# Designing a minibinder against spore protease YyaC

The target is spore protease YyaC from Robinsoniella.

Target sequence: MHSDSLKKTQYINSKEKNAPIVLGEHLLDFLQSPDFSQAPPVFVCIGSDRVTGDSLGPLIGSRLKKQLGRHFPVYGTLDSPIHALNLDEAIQNIKKRHSNNTIIAIDASLGTKRHQGYISIGKGSLLPGAGVEKKLNAVGDVFITGIINTAGRFAHLALQTTRLSTVMHLADCMIDGILLACRYYALDTDSLEALWDFEDLYSPMTALAPTTGATLDAN

Starting binder: GPLTPEQLAKYLKENHGITIRNPREEEVYIIVFIVDESDVEKARKLPELIKVDGRDYLIQEMTGRRNEKGEIEVTLKAYDVTSMKRR

Modelled complex:
């Protein structure tokens, strides 16, 4: 049926404790689908930190690049953002470099009041441009958005007035779900994290450091 | 269902020789516990995917730090991925 593809967009309440698992399930289904390339997916995170509501993509991108970058290409970070002014060039370069890879587009979006704080995921391109003046080309084969605020007459103001806590909560939830899917998808090839990183546990208390060395006069 | 402190304690002792103390659920998917310094390297080498009581859990994060008492406190976040179907 023609409307079935439009009904396949899934909305996930990020406040639900199992939201990362639900997101991971949907993403894993896309990664395993024969409709998409079995080469590693490429993540394209859209936005910039100039406006709080537009920072969701690059926040996610920075974290994903650190955690996944050895196995999955990640573009769009806080330090190297993909935004309205460079989007077309960036996508052309990514498609040249990754000519046969599924592109997963990640961005903030505006939605209904009912869906504020929700994550959307679906098959198809993302049309970026919430709160920007320039109309932008569609991006990617799978989209994941965080719905940071309500849509209305003043989209730019909605992005500016979005609380950072809203963005960070959505980012944390989306990152967890994406990592679950990618790590589970990749387990047969390599572990994404071979050693868990603990803080320096052996730094002595500075006031007590000089007296402990005397007990090590071993032979 | 979510991994419980009791399940984690049993799994760590039986499969990795790690004895933990005071395991507690911090959040639904987050368990905090104390580990002896002699077991730190074993804890750092835990695999990402563990099987506990017939269910698959993916360890998403595990961090360790010294708390105010000088104990090594580990925070472990793990999700039940049994329903996620690999094809």
């Amino acid at each position: 049926m023609h409307s079935d593809s439009l009904k396949k967009t899934q909305y996930i309440n990020s406040k639900e404790k199992n939201a990362p698992i639900v997101l991971g399930e949907h993403l894993l289904d896309f990664l395993q689908s024969p409709d998409f390339s079995q080469a590693p997916p490429v993540f394209v995170c859209i936005g910039s930190d100039r406006v709080t509501g537009d920072s969701l993509g690059p926040l996610i991108g920075s974290r994903l690049k650190k955690q996944l970058g050895r196995h999955f290409p990640v573009y769009g970070t806080l330090d190297s953002p993909i935004h309205a002014l460079n989007l077309d060039e960036a996508i052309q370069n990514i498609k040249k470099r990754h000519s046969n890879n599924t592109i997963i587009a990640i961005d903030a979006s505006l939605g209904t009041k009912r869906h504020q704080g929700y994550i959307s995921i679906g098959k198809g391109s993302l049309l970026p441009g919430a709160g920007v003046e320039k109309k932008l080309n569609a991006v990617g084969d799978v989209f994941i958005t965080g719905i940071i605020n309500t849509a209305g007459r003043f989209a730019h103001l909605a992005l500016q007035t979005t609380r950072l806590s809203t963005v960070m909560h959505l980012a944390d939830c989306m990152i967890d779900g994406i990592l679950l899917a990618c790590r589970y998808y990749a387990l047969d090839t390599d572990s994404l994290e071979a050693l868990w990183d603990f803080e320096d546990l052996y730094s002595p208390m500075t006031a007590l450091a000089p007296t402990t060395g005397a007990t090590l006069d071993a032979n | 269902g979510p991994l419980t402190p009791e399940q984690l304690a049993k799994y760590l002792k039986e499969n990795h020789g790690i004895t933990i103390r005071n395991p507690r659920e911090e959040e639904v998917y987050i368990i905090v516990f104390i580990v002896d310094e002699s077991d730190v390297e074993k804890a750092r080498k835990l695999p990402e995917l563990i099987k506990v009581d017939g269910r698959d859990y993916l360890i998403q994060e595990m961090t360790g730090r010294r708390n105010e008492k000088g104990e090594i406190e580990v925070t472990l976040k793990a999700y039940d991925v049994t329903s996620m179907k690999r094809r």

Nothing here is measured: every structure and every outcome is a computed prediction.

## Binder strands facing the target's D176 helix

Trial 1 swaps Q to E at position 60, and here is the deal: predicted binding is worse. On binder strand 4, Q60 hydrogen-bonds to the backbone of target D176 and rests against L179 and L180. Glutamate keeps that packing but loses the bond and puts a negative charge beside D176, so repulsion is a likely cause.

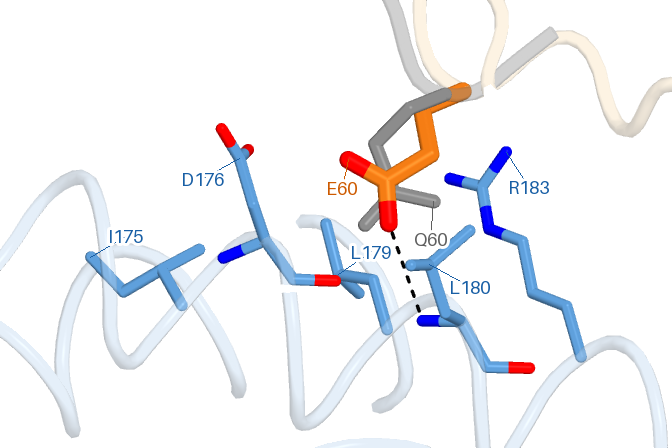
Q to E at position 60 near target D176, L179 and L180, with the old side chain gray, the new one orange and target residues blue. These views use one predicted model apiece and draw its polar contacts as dashes; the text follows the consensus of the predictions, so the two can differ.

In trial 2, with E to D at position 61, predicted affinity matches the running best. The shorter acid no longer sits close to target D176 and only grazes W196. Easing this like-charge pairing brings no clear gain.

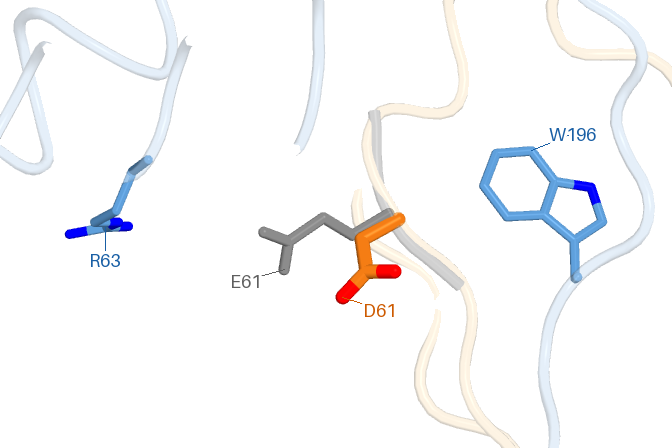
E to D at position 61, with target R63 and W196.

Trial 3, Y to I at position 79, likely makes a far looser binder. From strand 5, Y79 lies against target P20, I21, D176 and L180 and hydrogen-bonds to D176. Isoleucine keeps only I21 and L180, suggesting that the ring's reach and its hydroxyl matter.

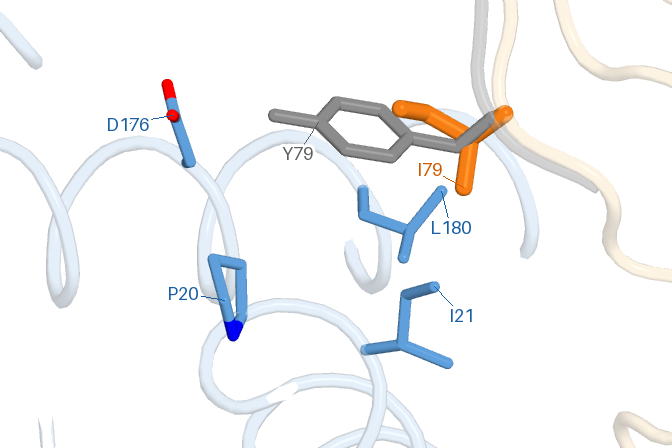
Y to I at position 79, with target P20, I21, D176 and L180.

Trial 4 combines Q to N at position 60, E to D at position 61 and G to A at position 64, and the prediction flags an affinity gain. Binder N60 gives up target L179 but keeps the bond to D176's backbone, without adding charge. Binder A64 adds packing against target F198 and moves its backbone pairing from E199 to L201. D61 made little difference alone, but no swap can be credited individually. All three enter the running best.

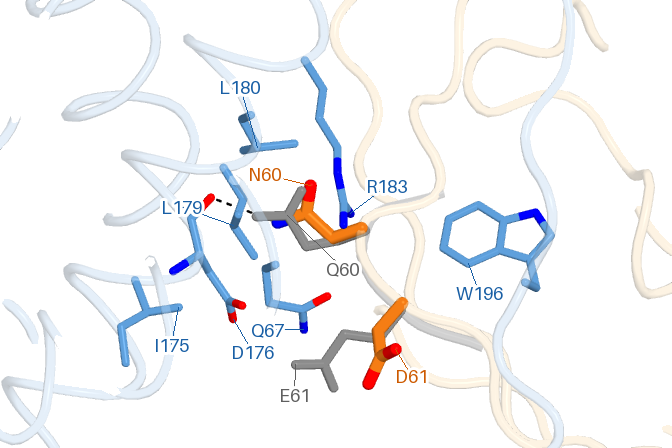
Q to N at position 60 and E to D at position 61, with target D176, L179, L180, R183 and W196.

## Around the target's W196 loop, D176 and K17

Trial 5 makes R to K at position 44, A to K at position 64 and R to Y at position 65. In silico, this looks like a large downgrade. From helix 2, binder R44 hydrogen-bonds to the backbone of target W196 and touches L195 and F198. In a shifted pose, K44 pairs with target E193 and D200 instead, K64 loses F198 and L201, and Y65 finds no lasting partner. Losing the grip on this loop probably hurts, though the blame cannot be divided.

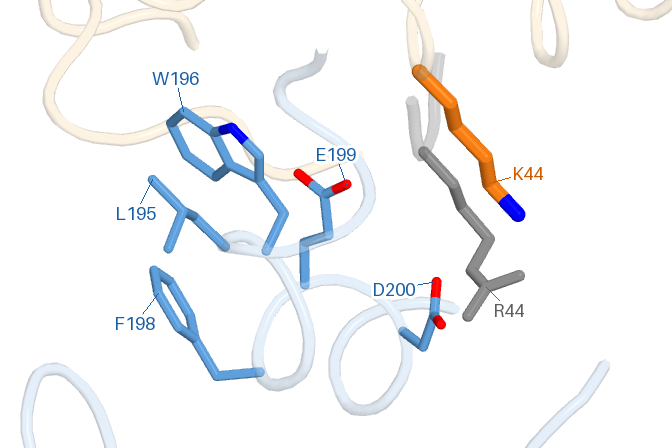
R to K at position 44, with target L195, W196, F198 and D200.

Trial 6 swaps M to W at position 62, and the model says it binds worse. Binder M62 touches both target W196 and F198, whereas tryptophan touches only W196. Binder R44 and L46 also lose their hydrogen bonds to W196, so the bulky ring may displace a loop that flexible methionine accommodates.

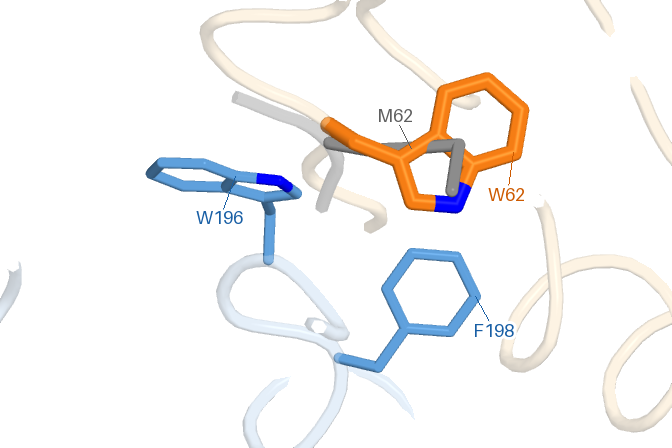
M to W at position 62, with target W196 and F198.

Trial 7 brings Y to K at position 29, L to V at position 46 and K to E at position 77, and predicted affinity falls far below the running best. Beforehand, binder Y29 contacts target K17 and I21, L46's backbone bonds to W196, and K77 forms a salt bridge with D176. The variant cannot be placed reliably, so its contacts are unknown. New like charges near target K17 and D176 are possible causes.

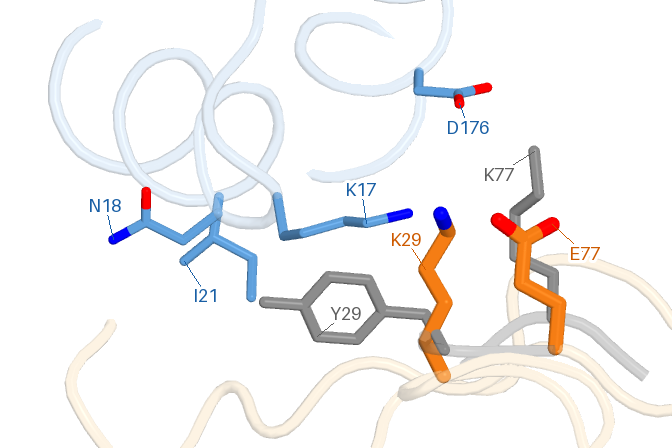
Y to K at position 29 and K to E at position 77, with target K17, N18, I21 and D176.

Trial 8, R to P at position 66, likely leaves the binder neither tighter nor looser. The arginine's packing against target L201 gives way to glancing contacts, and binder A64 loses its backbone bond to L201. Both appear dispensable, and the running best stands.

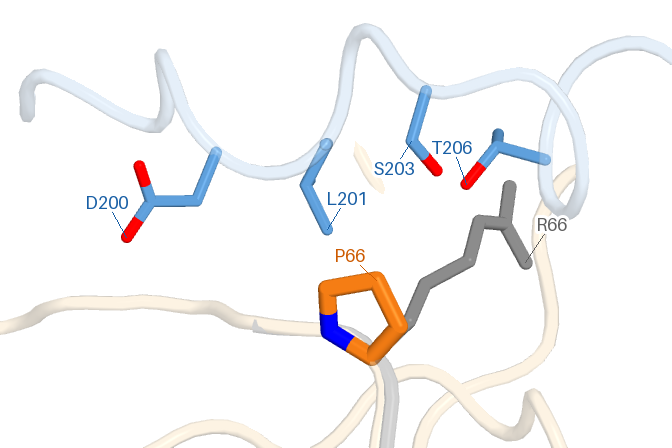
R to P at position 66 near target D200, L201 and T206, with the old binder laid onto the new pose.

Trial 9 combines I to A at position 59, D to Y at position 61 and K to E at position 77, and the prediction flags a large affinity loss. Binder A59 still touches target W196, and Y61 only brushes it, as aspartate does. The clearest change is at 77, where a salt bridge to target D176 becomes a like-charge pairing. That swap also features in trial 7, which makes it a suspect, but it is never tested alone.

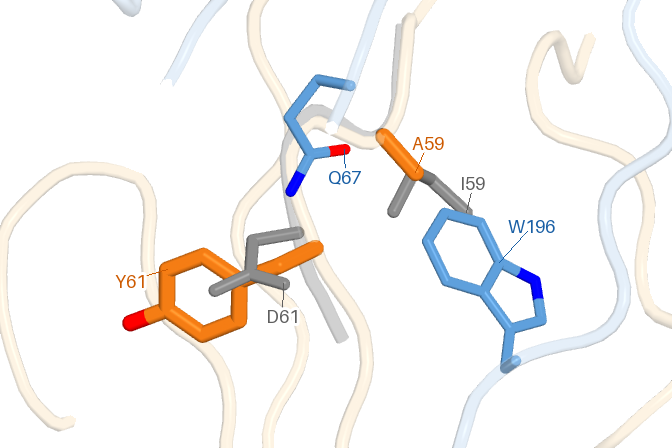
I to A at position 59 and D to Y at position 61, with target Q67 and W196.

## The target's helical face and the loop beyond R183

Trial 10 checks L to N at position 49, and in silico it looks like a downgrade. On strand 3, L49 lies against target Y184 and L187, while asparagine retains only L187. A small polar amide is probably a poor cover for this hydrophobic patch.

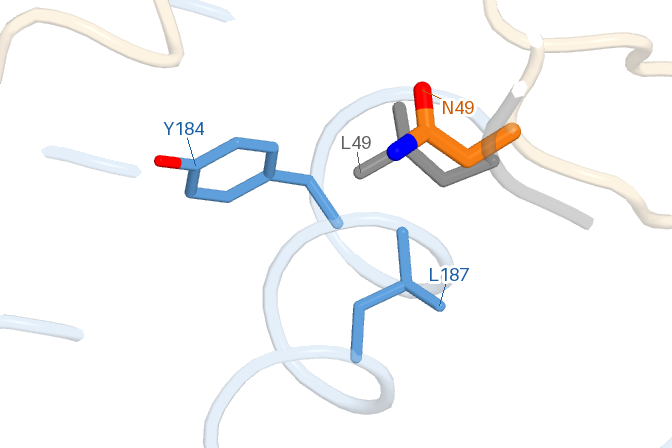
L to N at position 49, with target Y184 and L187.

Trial 11 swaps Y to L at position 79, and the verdict is weaker predicted binding. Like isoleucine, leucine keeps target I21 and L180 but loses P20 and the hydrogen bond to D176. Hydrophobicity alone seems insufficient here.

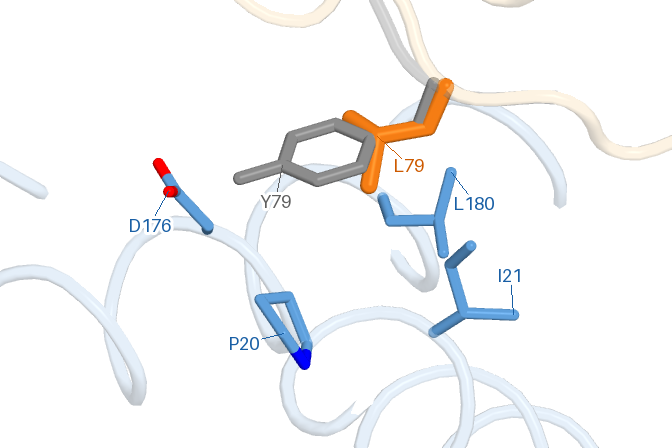
Y to L at position 79, with target P20, I21, D176 and L180.

In trial 12, with R to E at position 87, predicted affinity drops relative to the running best. The binder's terminal arginine only skims target Q32 and D188, and glutamate skims Q32 alone. These faint contacts do not explain the loss, although the acidic target surface nearby may disfavor a negative charge.

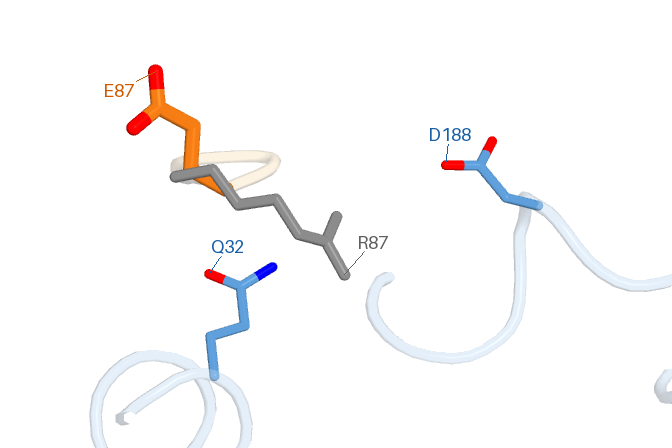
R to E at position 87, with target Q32 and D188.

Trial 13, E to Y at position 48, likely makes a tighter binder. In a binder loop, E48 touches target W196 and forms a salt bridge with R183. Tyrosine gives up the bridge but stays against both residues and also reaches L192, E193 and A194. The broader packing apparently outweighs the lost charge pair, and Y48 joins the running best.

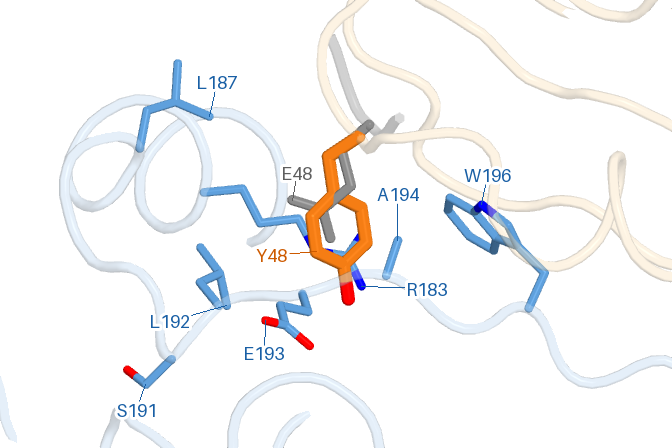
E to Y at position 48, with target R183, L192, E193, A194 and W196.

Trial 14 swaps M to F at position 84, and the prediction flags an affinity gain. Near the binder's C-terminus, M84 sits among target G24, E25, L28, L180 and Y184. Phenylalanine keeps these neighbors and adds a hydrogen bond from its backbone to Y184. A rigid ring plausibly fills this space between helices better, and F84 is carried forward.

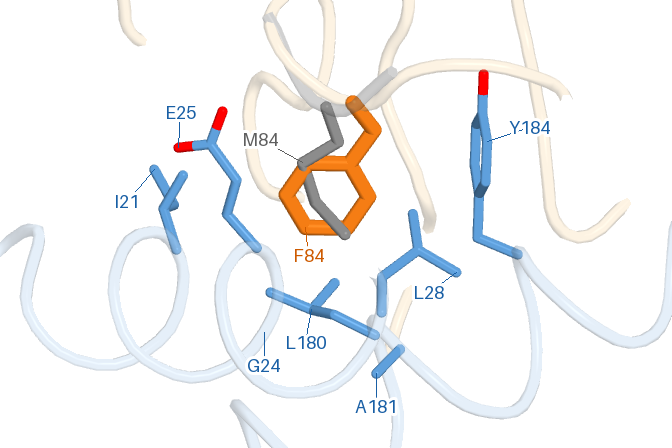
M to F at position 84, with target G24, E25, L28, L180 and Y184.

## Binder positions near target W196, K17 and L201

Trial 15 checks D to T at position 61, and in silico it looks like a wash. Both residues merely graze target W196, consistent with a position that contributes little. The running best keeps D61.

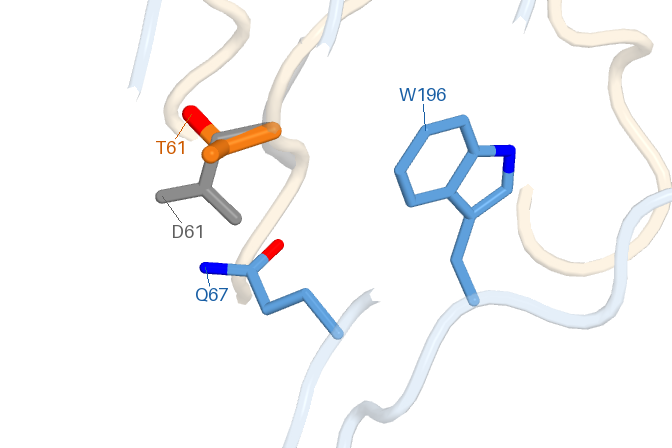
D to T at position 61, with target Q67 and W196.

Trial 16 makes V to N at position 28, Y to F at position 29 and R to K at position 66, and predicted binding stays about the same. Binder N28 loses valine's faint touch on target K17, F29 keeps K17 but releases N18 and I21, and K66 stays at the fringe of L201. The lost contacts seem minor, unless the swaps offset one another. None is kept.

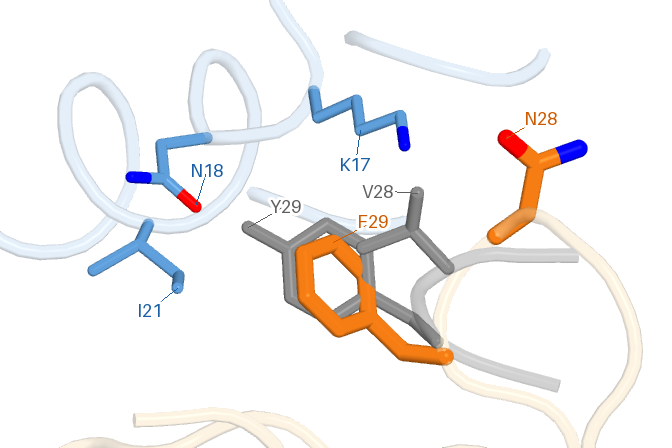
V to N at position 28 and Y to F at position 29, with target K17, N18 and I21.

## The whole interface

The best design overall comes from trial 14 and is predicted to bind far better than the start, with a confidently modelled interface. It carries Y48, N60, D61, A64 and F84.

Final binder: GPLTPEQLAKYLKENHGITIRNPREEEVYIIVFIVDESDVEKARKLPYLIKVDGRDYLINDMTARRNEKGEIEVTLKAYDVTSFKRR

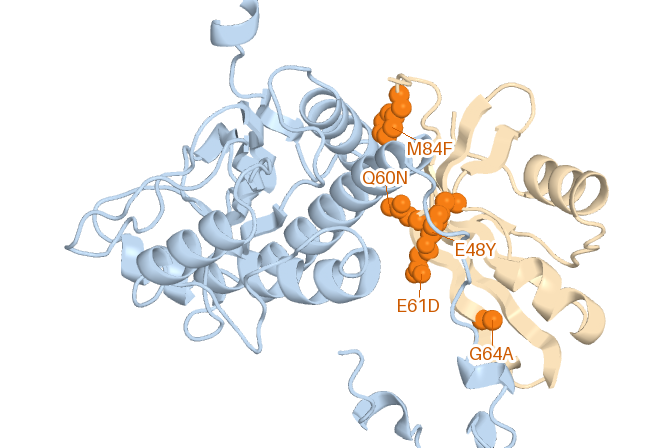
The whole final complex, with the target pale blue, the binder pale orange and side chains that differ from the start as orange spheres.

The predictions favor covering the target's hydrophobic helical face while satisfying D176. On the binder, that means phenylalanine at 84 against target L28, L180 and Y184, leucine rather than asparagine at 49 by L187, and tyrosine rather than an aliphatic residue at 79. Around target D176, they favor a neutral amide at 60 and, less certainly, lysine at 77.

Along the target's W196 loop, they favor tyrosine at binder position 48 and methionine over tryptophan at 62. R44 and A64 are worth keeping, though neither is tested alone. Positions 61 and 66 tolerate some variety. The changes to avoid are acids at 60, 87 and probably 77, and swaps that disturb the hydrogen bonds from binder R44 and L46 to target W196.